Designing a minibinder against SoxZ

The target is SoxZ, a protein of the thiosulfate oxidation carrier complex, from Pseudomonadota.

Target sequence: MFNTRILVPETAKAGESVEIRVMIMHPMDTGFTFTTQGERIPVDIITDFTCTYLDEEVVHIRLAPGLSANPLFSFRLRAERTGTVAFRWVDQHGAVTTDDATLTVT

Starting binder: NNYFEFDYSKYYDREEFIDENGNTIIRVIPKDPSLYIDGQLPVLVSIESDGYELKALFFIDKEFKEPFVIEIKNGNGSIYTIIIVPKYQ

Folding the sequences together gives this model.
């Protein structure tokens, strides 16, 4: 649904702490703004972000109305074994945007 | 650009405490709005625990009227509640 930007290392040693960066290109409309014709712009926010690694949730962020566009997160995870790092953004209507990358562990 | 390493302390004060359920509460109290970037308050939420680290950067319109509440749950089950309090006189 929306464009995403993710930075996930291609490889890591087992036990290494690796940095993940993610952003979604999303307006995060507050519901308190209006068009030039006086119509309210509806609230339109990402409400939830999750990251899973090896099918386990490693972070969940619940967002609030009024936060800026294009939310940007950085977090670390411990590389255990080769597998998928998956990202999921959910808006207030239940619409889902996903992205993923493979982390190869040596 | 490493926006996550910039020092935002001139924009707000930060208080941290543990609530009765053992959850970490981080209260963000804005300072002088004349310092805001293009009318927005930059808030860097930085959490570090047990080898876990998360940083989230938010920009909040200076005219917000109600506290912003953000909840972060990390993989070990710890819950962090960030409360960004509007500044009024």
């Amino acid at each position: 649904m929306f464009n995403t930007r993710i930075l996930v290392p291609e490889t890591a040693k087992a036990g290494e702490s690796v940095e993940i960066r993610v952003m979604i290109m999303h307006p995060m409309d507050t519901g308190f703004t209006f068009t030039t014709q006086g119509e309210r712009i509806p609230v339109d926010i990402i409400t939830d972000f999750t990251c899973t690694y090896l099918d386990e949730e490693v972070v969940h962020i619940r967002l609030a109305p009024g936060l800026s566009a294009n939310p940007l997160f950085s977090f670390r995870l411990r590389a255990e074994r080769t597998g998928t790092v998956a990202f999921r953004w959910v808006d207030q209507h239940g619409a889902v945007t996903t992205d993923d990358a493979t982390l190869t562990v040596t | 650009n490493n926006y996550f390493e910039f020092d935002y302390s001139k924009y707000y004060d930060r208080e941290e405490f543990i609530d009765e359920n053992g959850n970490t509460i981080i209260r963000v109290i804005p300072k002088d709005p004349s310092l805001y970037i293009d009318g927005q308050l930059p808030v860097l939420v930085s959490i570090e625990s047990d080898g876990y680290e998360l940083k989230a950067l938010f920009f909040i319109d200076k005219e917000f009227k109600e506290p912003f509440v953000i909840e972060i749950k990390n993989g070990n089950g710890s819950i962090y509640t960030i409360i960004i309090v509007p500044k009024y006189q």

All structures and outcomes here are computed by a structure prediction model, not measured, so real binding may differ.

Mutant 1. The binder takes Tyr52 to Val and Lys55 to Trp, and ranks lower than the starting design, which remains the running best. Lys55 makes a backbone hydrogen bond with target Ser74, whereas Trp55 loses it and rests against target Arg76. Val52 gives up the tyrosine's faint contacts, and binder Phe4 loses most of its packing. New contacts with target Ser68 apparently do not compensate, though neither mutation can be blamed alone.

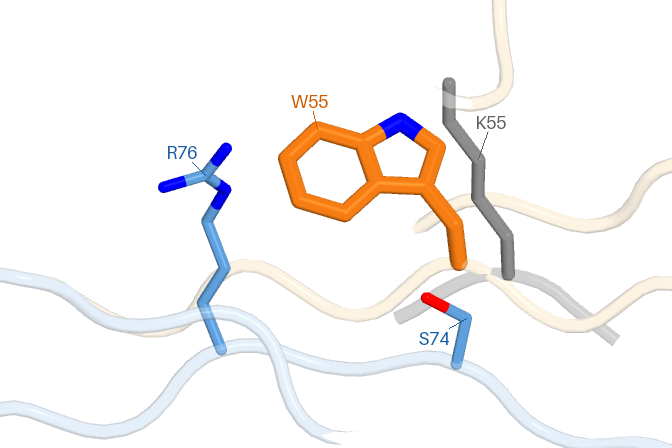
Lys55 to Trp beside target Ser74 and Arg76, with the old side chain in gray, the new one in orange and target residues in blue. Throughout, dashed lines are the polar contacts of just the one model drawn; only those that persist from model to model count as bonds in the text.

Mutant 2. Binder Ile70 to Gln has a negative predicted effect. The isoleucine, on the binder's fifth strand, lies against Leu67 in a target loop. Glutamine only grazes that leucine and the target stretch from Ile61 to Ala64. A polar amide is probably a poor substitute for hydrocarbon against such a greasy partner.

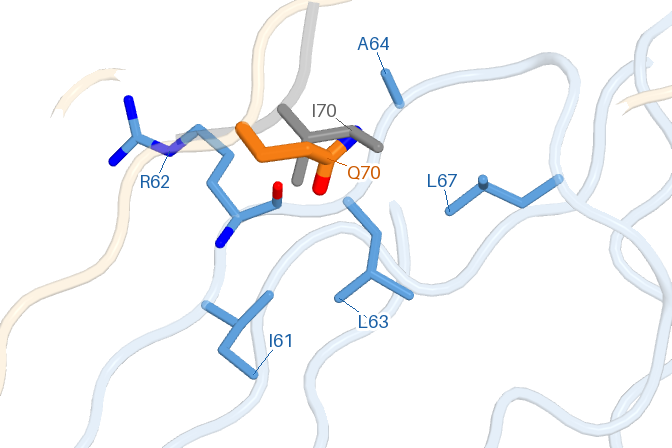
Ile70 to Gln, with target Ile61, Arg62, Leu63, Ala64 and Leu67.

Mutant 3. With Phe59 to Pro, the binder ranks far lower. The backbone of Phe59, on the fourth strand, hydrogen bonds with target Ser68. The mutant cannot be placed reliably on the target, so its contacts are unknown. Proline lacks an amide hydrogen and restricts backbone geometry, and either property could disrupt this pairing.

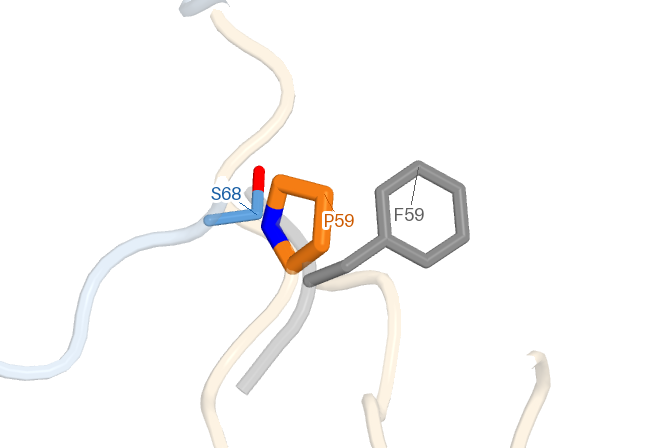
Phe59 to Pro, next to target Ser68.

Mutant 4. Together, binder Phe4 to Tyr, Lys55 to Leu and Phe59 to Met are predicted to be harmless, but bring no gain and are not kept. Tyr4 trades the phenylalanine's packing for a hydrogen bond to target Arg76, while the backbone partner of position 55 shifts from target Ser74 to Phe75. Met59 retains the backbone bonds to target Ser68, suggesting that this position needs an ordinary backbone more than an aromatic ring.

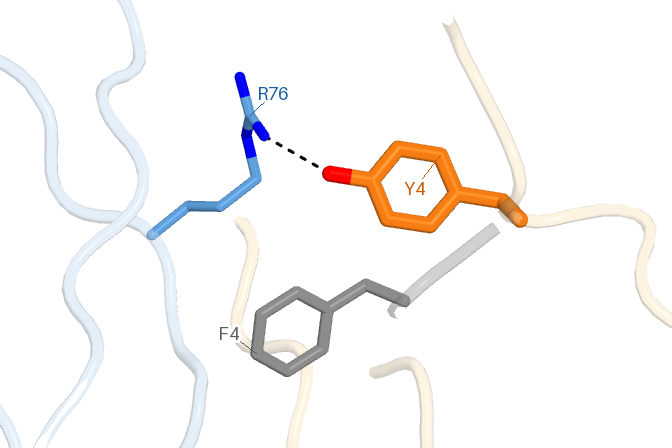
Phe4 to Tyr near target Arg76, with the old binder laid onto the new pose.

Mutant 5. Changing binder Ile70 to Glu is predicted to be harmful. The contact with target Leu67 disappears, and glutamate instead leans on target Leu63 and hydrogen bonds to the backbone of target Ala64. Binder Asp61 also gains a backbone bond with target Gly66. Extra hydrogen bonds need not improve a design: as with glutamine, the lost nonpolar contact seems to matter more.

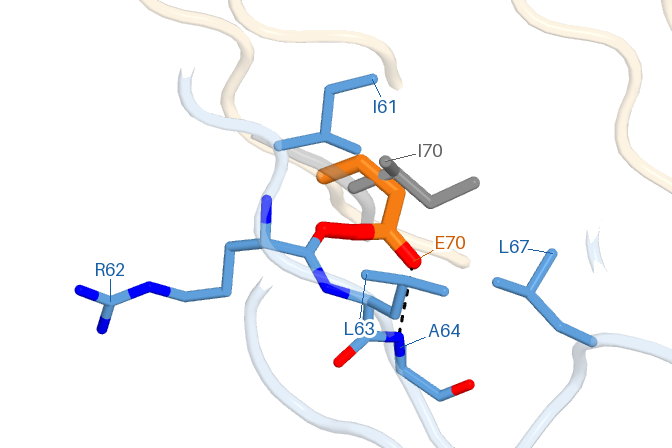
Ile70 to Glu, with target residues including Leu63, Ala64 and Leu67.

Mutant 6. The binder carrying Leu54 to Arg ranks lower. Leucine sits in a hydrophobic patch formed by target Val59, Ile61 and Phe75. Arginine still reaches Val59 and Phe75 but not Ile61, and neighboring binder Glu53 stops packing against target Arg76. The likely cost is bringing a charged group, which prefers water, onto a nonpolar surface.

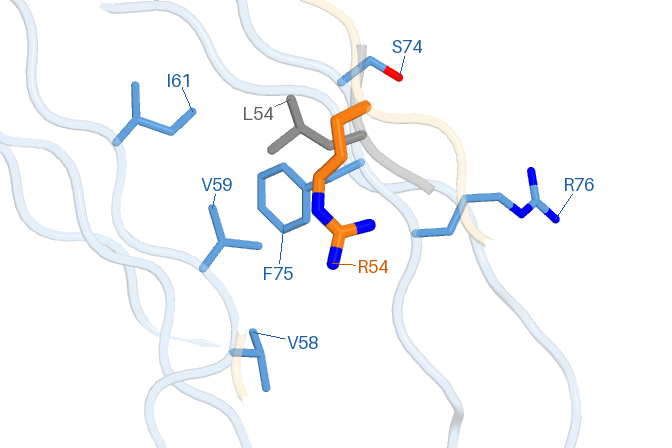
Leu54 to Arg, with target residues including Val59, Ile61, Phe75 and Arg76.

Mutant 7. For binder Leu57 to Val plus Ile72 to His, the predicted effect is negative. Position 57 loses its backbone bond with target Leu72. Binder Ile72 lies against target Ile61, but histidine only brushes target Val59 and His60. Binder Phe4 also leaves target Phe73, and binder Phe59 loses a hydrogen bond to target Ser68. Both contacting strands are altered, so either mutation could be responsible.

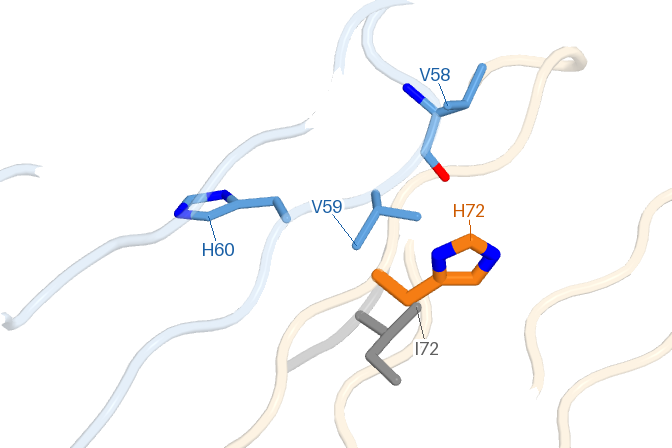
Ile72 to His near target Val58, Val59 and His60, with the old binder laid onto the new pose.

Mutant 8. Binder Lys55 to Asn ranks about level with the running best and is not carried forward. Asparagine preserves the backbone bond with target Ser74, and added packing, of binder Tyr3 on target Leu72 and binder Phe59 on target Ser68, brings no clear benefit. Position 55 appears to work through its main chain, with no need for lysine's charge.

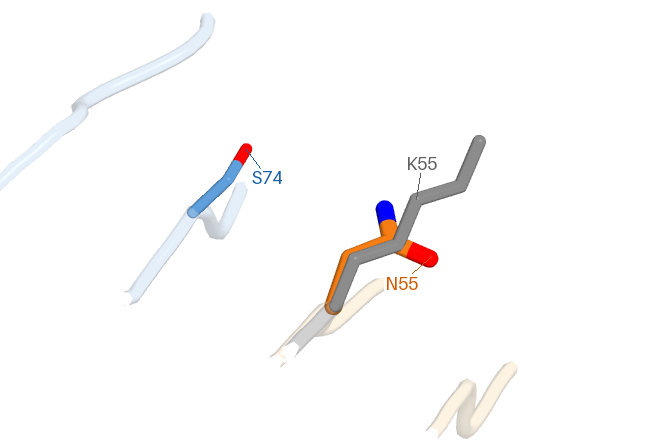
Lys55 to Asn, beside target Ser74.

Mutant 9. Pairing Leu57 to Phe with Ile70 to Val in the binder has a neutral predicted effect, so the running best stands. Valine keeps the contact with target Leu67 that glutamine and glutamate fail to hold, consistent with a nonpolar preference at position 70. Phe57 loses the backbone bond with target Leu72, which suggests that this loss alone does not explain mutant 7.

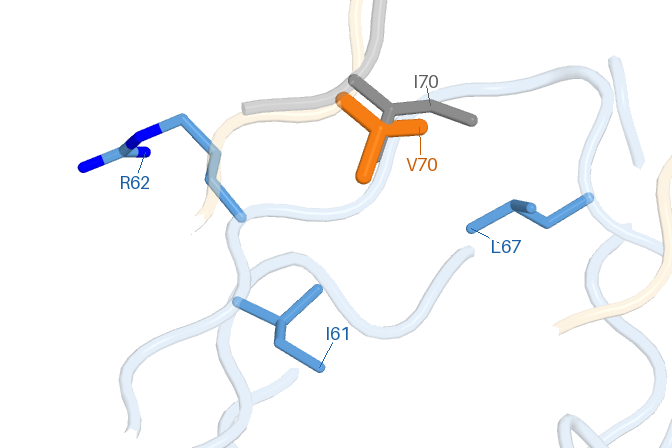
Ile70 to Val, with target Ile61, Arg62 and Leu67.

Mutant 10. Binder Glu53 to Phe and Phe58 to Val are predicted to be very harmful in combination. In the running best, Glu53 pairs its backbone with target Arg76 and lies against it, while Phe58 nestles among target Leu63, Leu67 and Phe73. The model finds no trustworthy arrangement for the mutant complex. Shrinking the ring could leave a cavity, and removing an acid beside arginine could also hurt, but the effects cannot be separated.

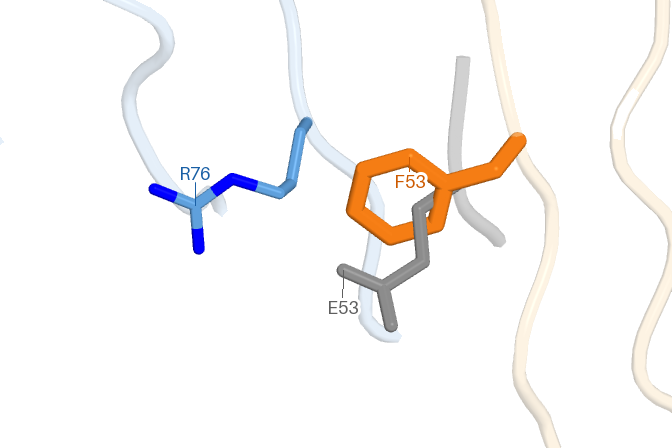
Glu53 to Phe near target Arg76, with the mutant laid onto the earlier design's pose.

Mutant 11. A binder with Lys55 to Arg, Ala56 to Val and Ile60 to Arg ranks lower. Arg55 keeps its backbone bond with target Ser74 and gains a salt bridge to target Glu19, but approaches the like charge of target Arg21. Val56 still meets target Phe73, although binder Phe58 no longer does, and position 60 shifts from target Leu67 to Gly66. Repulsion or disturbed hydrophobic packing may outweigh the salt bridge.

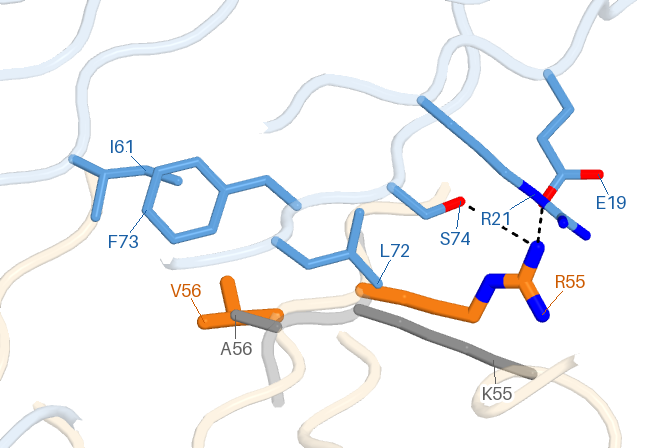
Lys55 to Arg and Ala56 to Val, with target residues including Glu19, Arg21, Phe73 and Ser74.

Mutant 12. On its own, binder Ala56 to Ile is predicted to be harmless, though no better, and is not kept. The larger side chain retains alanine's contact with target Phe73 and extends to target Ile61, while binder Glu53 loses its packing on target Arg76. There seems to be room for a branched residue here, making Val56 a less likely culprit in mutant 11.

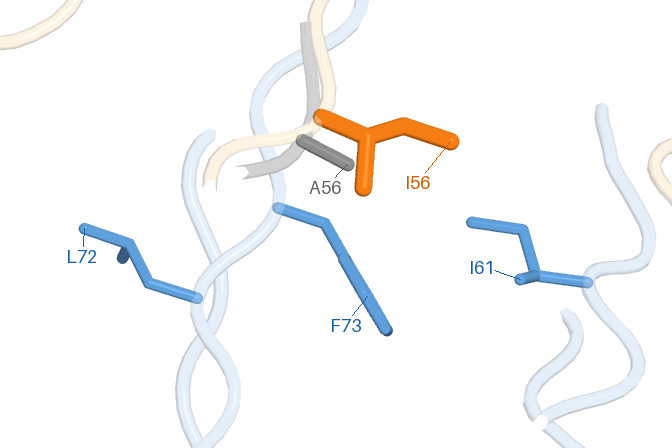
Ala56 to Ile, with target Ile61, Leu72 and Phe73.

Mutant 13. With Ile60 to Val, the binder ranks higher and becomes the running best. Isoleucine presses against target Leu67, whereas valine, one carbon smaller, only skims target Gly66 and Ser68. Elsewhere, binder Tyr3 gains contact with target Leu72. The target loop may settle more easily beside a smaller side chain, but the contacts do not clearly explain the gain.

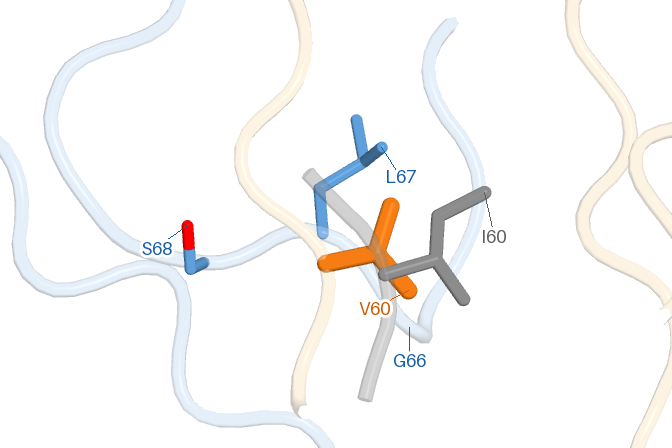
Ile60 to Val, beside target Gly66, Leu67 and Ser68.

Mutant 14. The predicted effect of binder Gln40 to Ser, Val60 to Thr and Lys73 to Gln is negative, so none is kept. Serine scarcely reaches target Ser68, against which Gln40 rests in the running best. Thr60 stays in light contact with the same loop, and Gln73 keeps the backbone bond with target His60. Binder Glu71 gains a salt bridge to target Arg62, but binder Tyr3 and Leu54 lose target Leu72 and Ile61, respectively. Reduced packing is a plausible cause, though no single mutation is isolated.

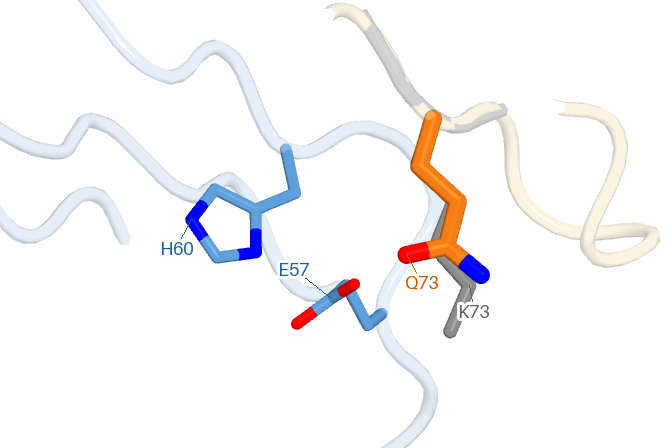
Lys73 to Gln, with target Glu57 and His60.

Mutant 15. Binder Gln40 to Asp and Phe68 to Ile are together predicted to be helpful, and both join Val60 in the running best. Aspartate replaces glutamine's packing on target Ser68 with a hydrogen bond. Position 68 moves from target Pro65 and Gly66 to Gly66 and Leu67, and binder Asn2 gains a hydrogen bond to target Arg21. The loop thus receives a polar partner for its serine and an aliphatic one for its leucine, and either or both may account for the gain.

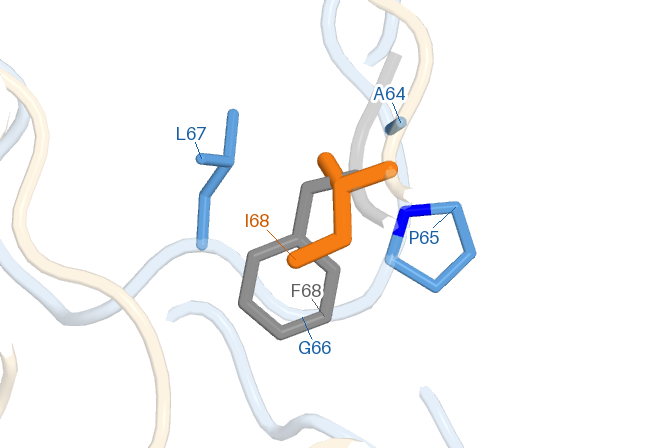
Phe68 to Ile, along target Ala64, Pro65, Gly66 and Leu67.

Mutant 16. Mutating binder Leu54 to Lys gives a design that ranks lower than the running best. Lysine touches target Val59 and Phe75 as leucine does, but binder Glu53 loses its packing on target Arg76, while binder Tyr52 gains contact with target Arg78. The result echoes arginine at this position: a long carbon chain can preserve contacts, yet its positive tip probably suits the patch poorly.

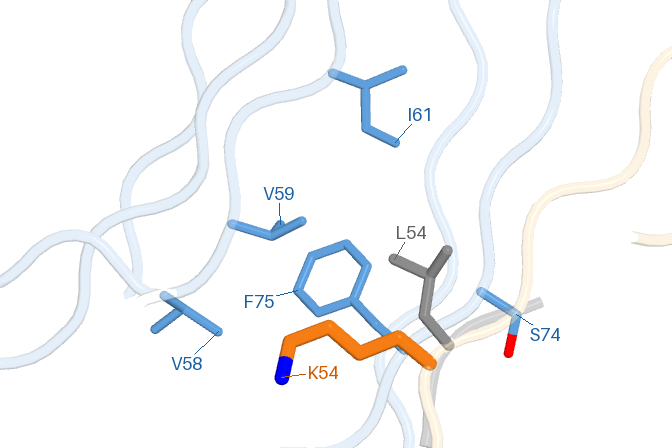
Leu54 to Lys, with target residues including Val59, Ile61 and Phe75.

Mutant 17. For binder Phe58 to Lys, the predicted effect is strongly negative. Lysine still lies against target Leu67 and Phe73, but binder Phe4 and Ala56 both lose their contact with Phe73. A flexible, charged chain presumably cannot fill this hydrophobic site or support the surrounding packing as a flat ring does. This single mutation shows the importance of position 58, which mutant 10 could only suggest.

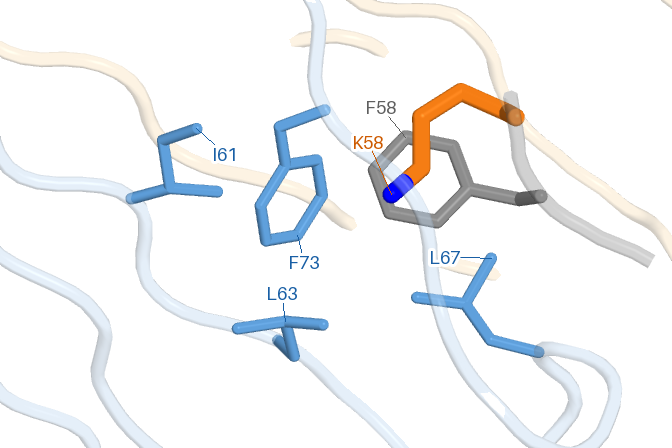
Phe58 to Lys, among target Ile61, Leu63, Leu67 and Phe73.

Mutant 18. Binder Phe59 to Tyr leaves the ranking essentially unchanged and is not adopted. Tyrosine makes the same backbone bonds with target Ser68 as phenylalanine, and its hydroxyl adds no evident contact. Taken with methionine and proline, this supports the idea that position 59 contributes mainly through its backbone.

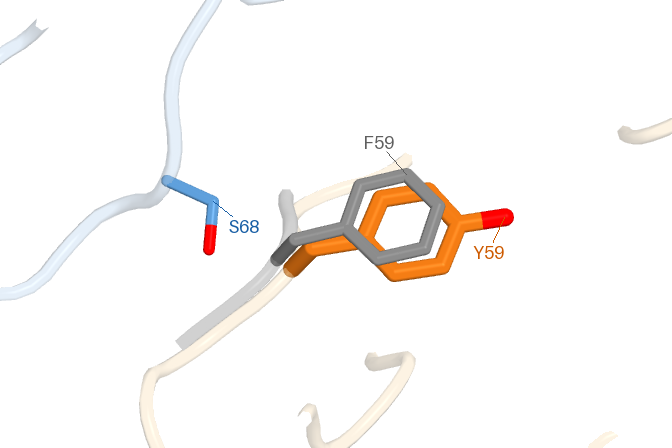
Phe59 to Tyr, next to target Ser68.

Mutant 19. The binder takes Asp50 to Ser, Tyr52 to Thr and Asn74 to Phe, and ranks higher, so all three enter the running best. Loop position 50 has no lasting target contact before or after, and Thr52 drops the tyrosine's glancing contacts. Where Asn74 only brushes target Val58 and Val59, Phe74 settles against Val59, which binder Leu54 now leaves. Covering that valine with a nonpolar ring is a plausible source of the gain, but the other mutations may contribute.

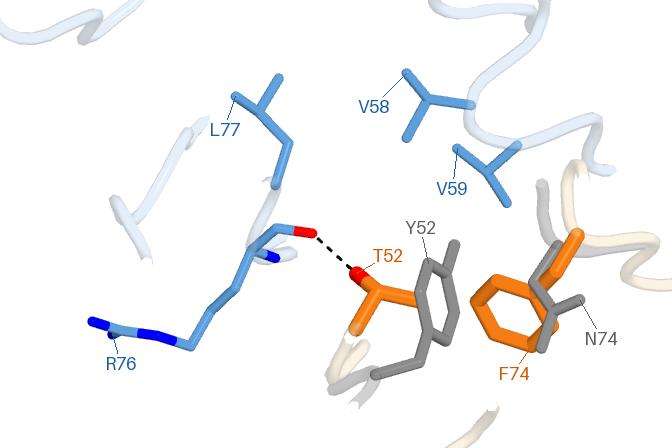
Asn74 to Phe and Tyr52 to Thr, with target Val58, Val59, Arg76 and Leu77.

Mutant 19 is the best design overall. It ranks far higher than the start, and its interface is predicted with confidence. It carries Gln40 to Asp, Asp50 to Ser, Tyr52 to Thr, Ile60 to Val, Phe68 to Ile and Asn74 to Phe.

Final binder: NNYFEFDYSKYYDREEFIDENGNTIIRVIPKDPSLYIDGDLPVLVSIESSGTELKALFFVDKEFKEPIVIEIKFGNGSIYTIIIVPKYQ

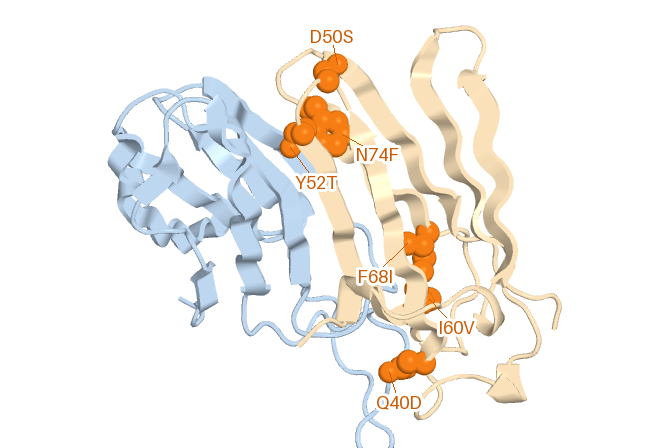
The whole final complex, with the target in pale blue, the binder in pale orange and side chains that differ from the start as orange spheres.

Against SoxZ, the predictions favor a binder that pairs two strands with the target's backbone. On one, binder positions 53, 55, 57 and 59 bond with target Arg76, Ser74, Leu72 and Ser68. On the other and just beyond it, binder positions 71, 73 and 75 bond with target Arg62, His60 and Val58. Some of these side chains can vary: asparagine serves at 55 and tyrosine at 59, but proline at 59 is strongly disfavored.

Alongside these bonds, the predictions favor nonpolar side chains over target Val59, Ile61, Leu63, Leu67, Phe73 and Phe75. In the binder, that means phenylalanine at 58 above all, leucine at 54, isoleucine or valine at 70, and alanine or isoleucine at 56, with valine preferred to isoleucine at 60. Binder Asp40, Ile68, Ile72 and Phe74 also appear suitable, though the evidence comes only from combined mutations. The changes to avoid are positive charges at binder positions 54 and 58 and polar side chains at 70, even when they preserve contacts or add a hydrogen bond.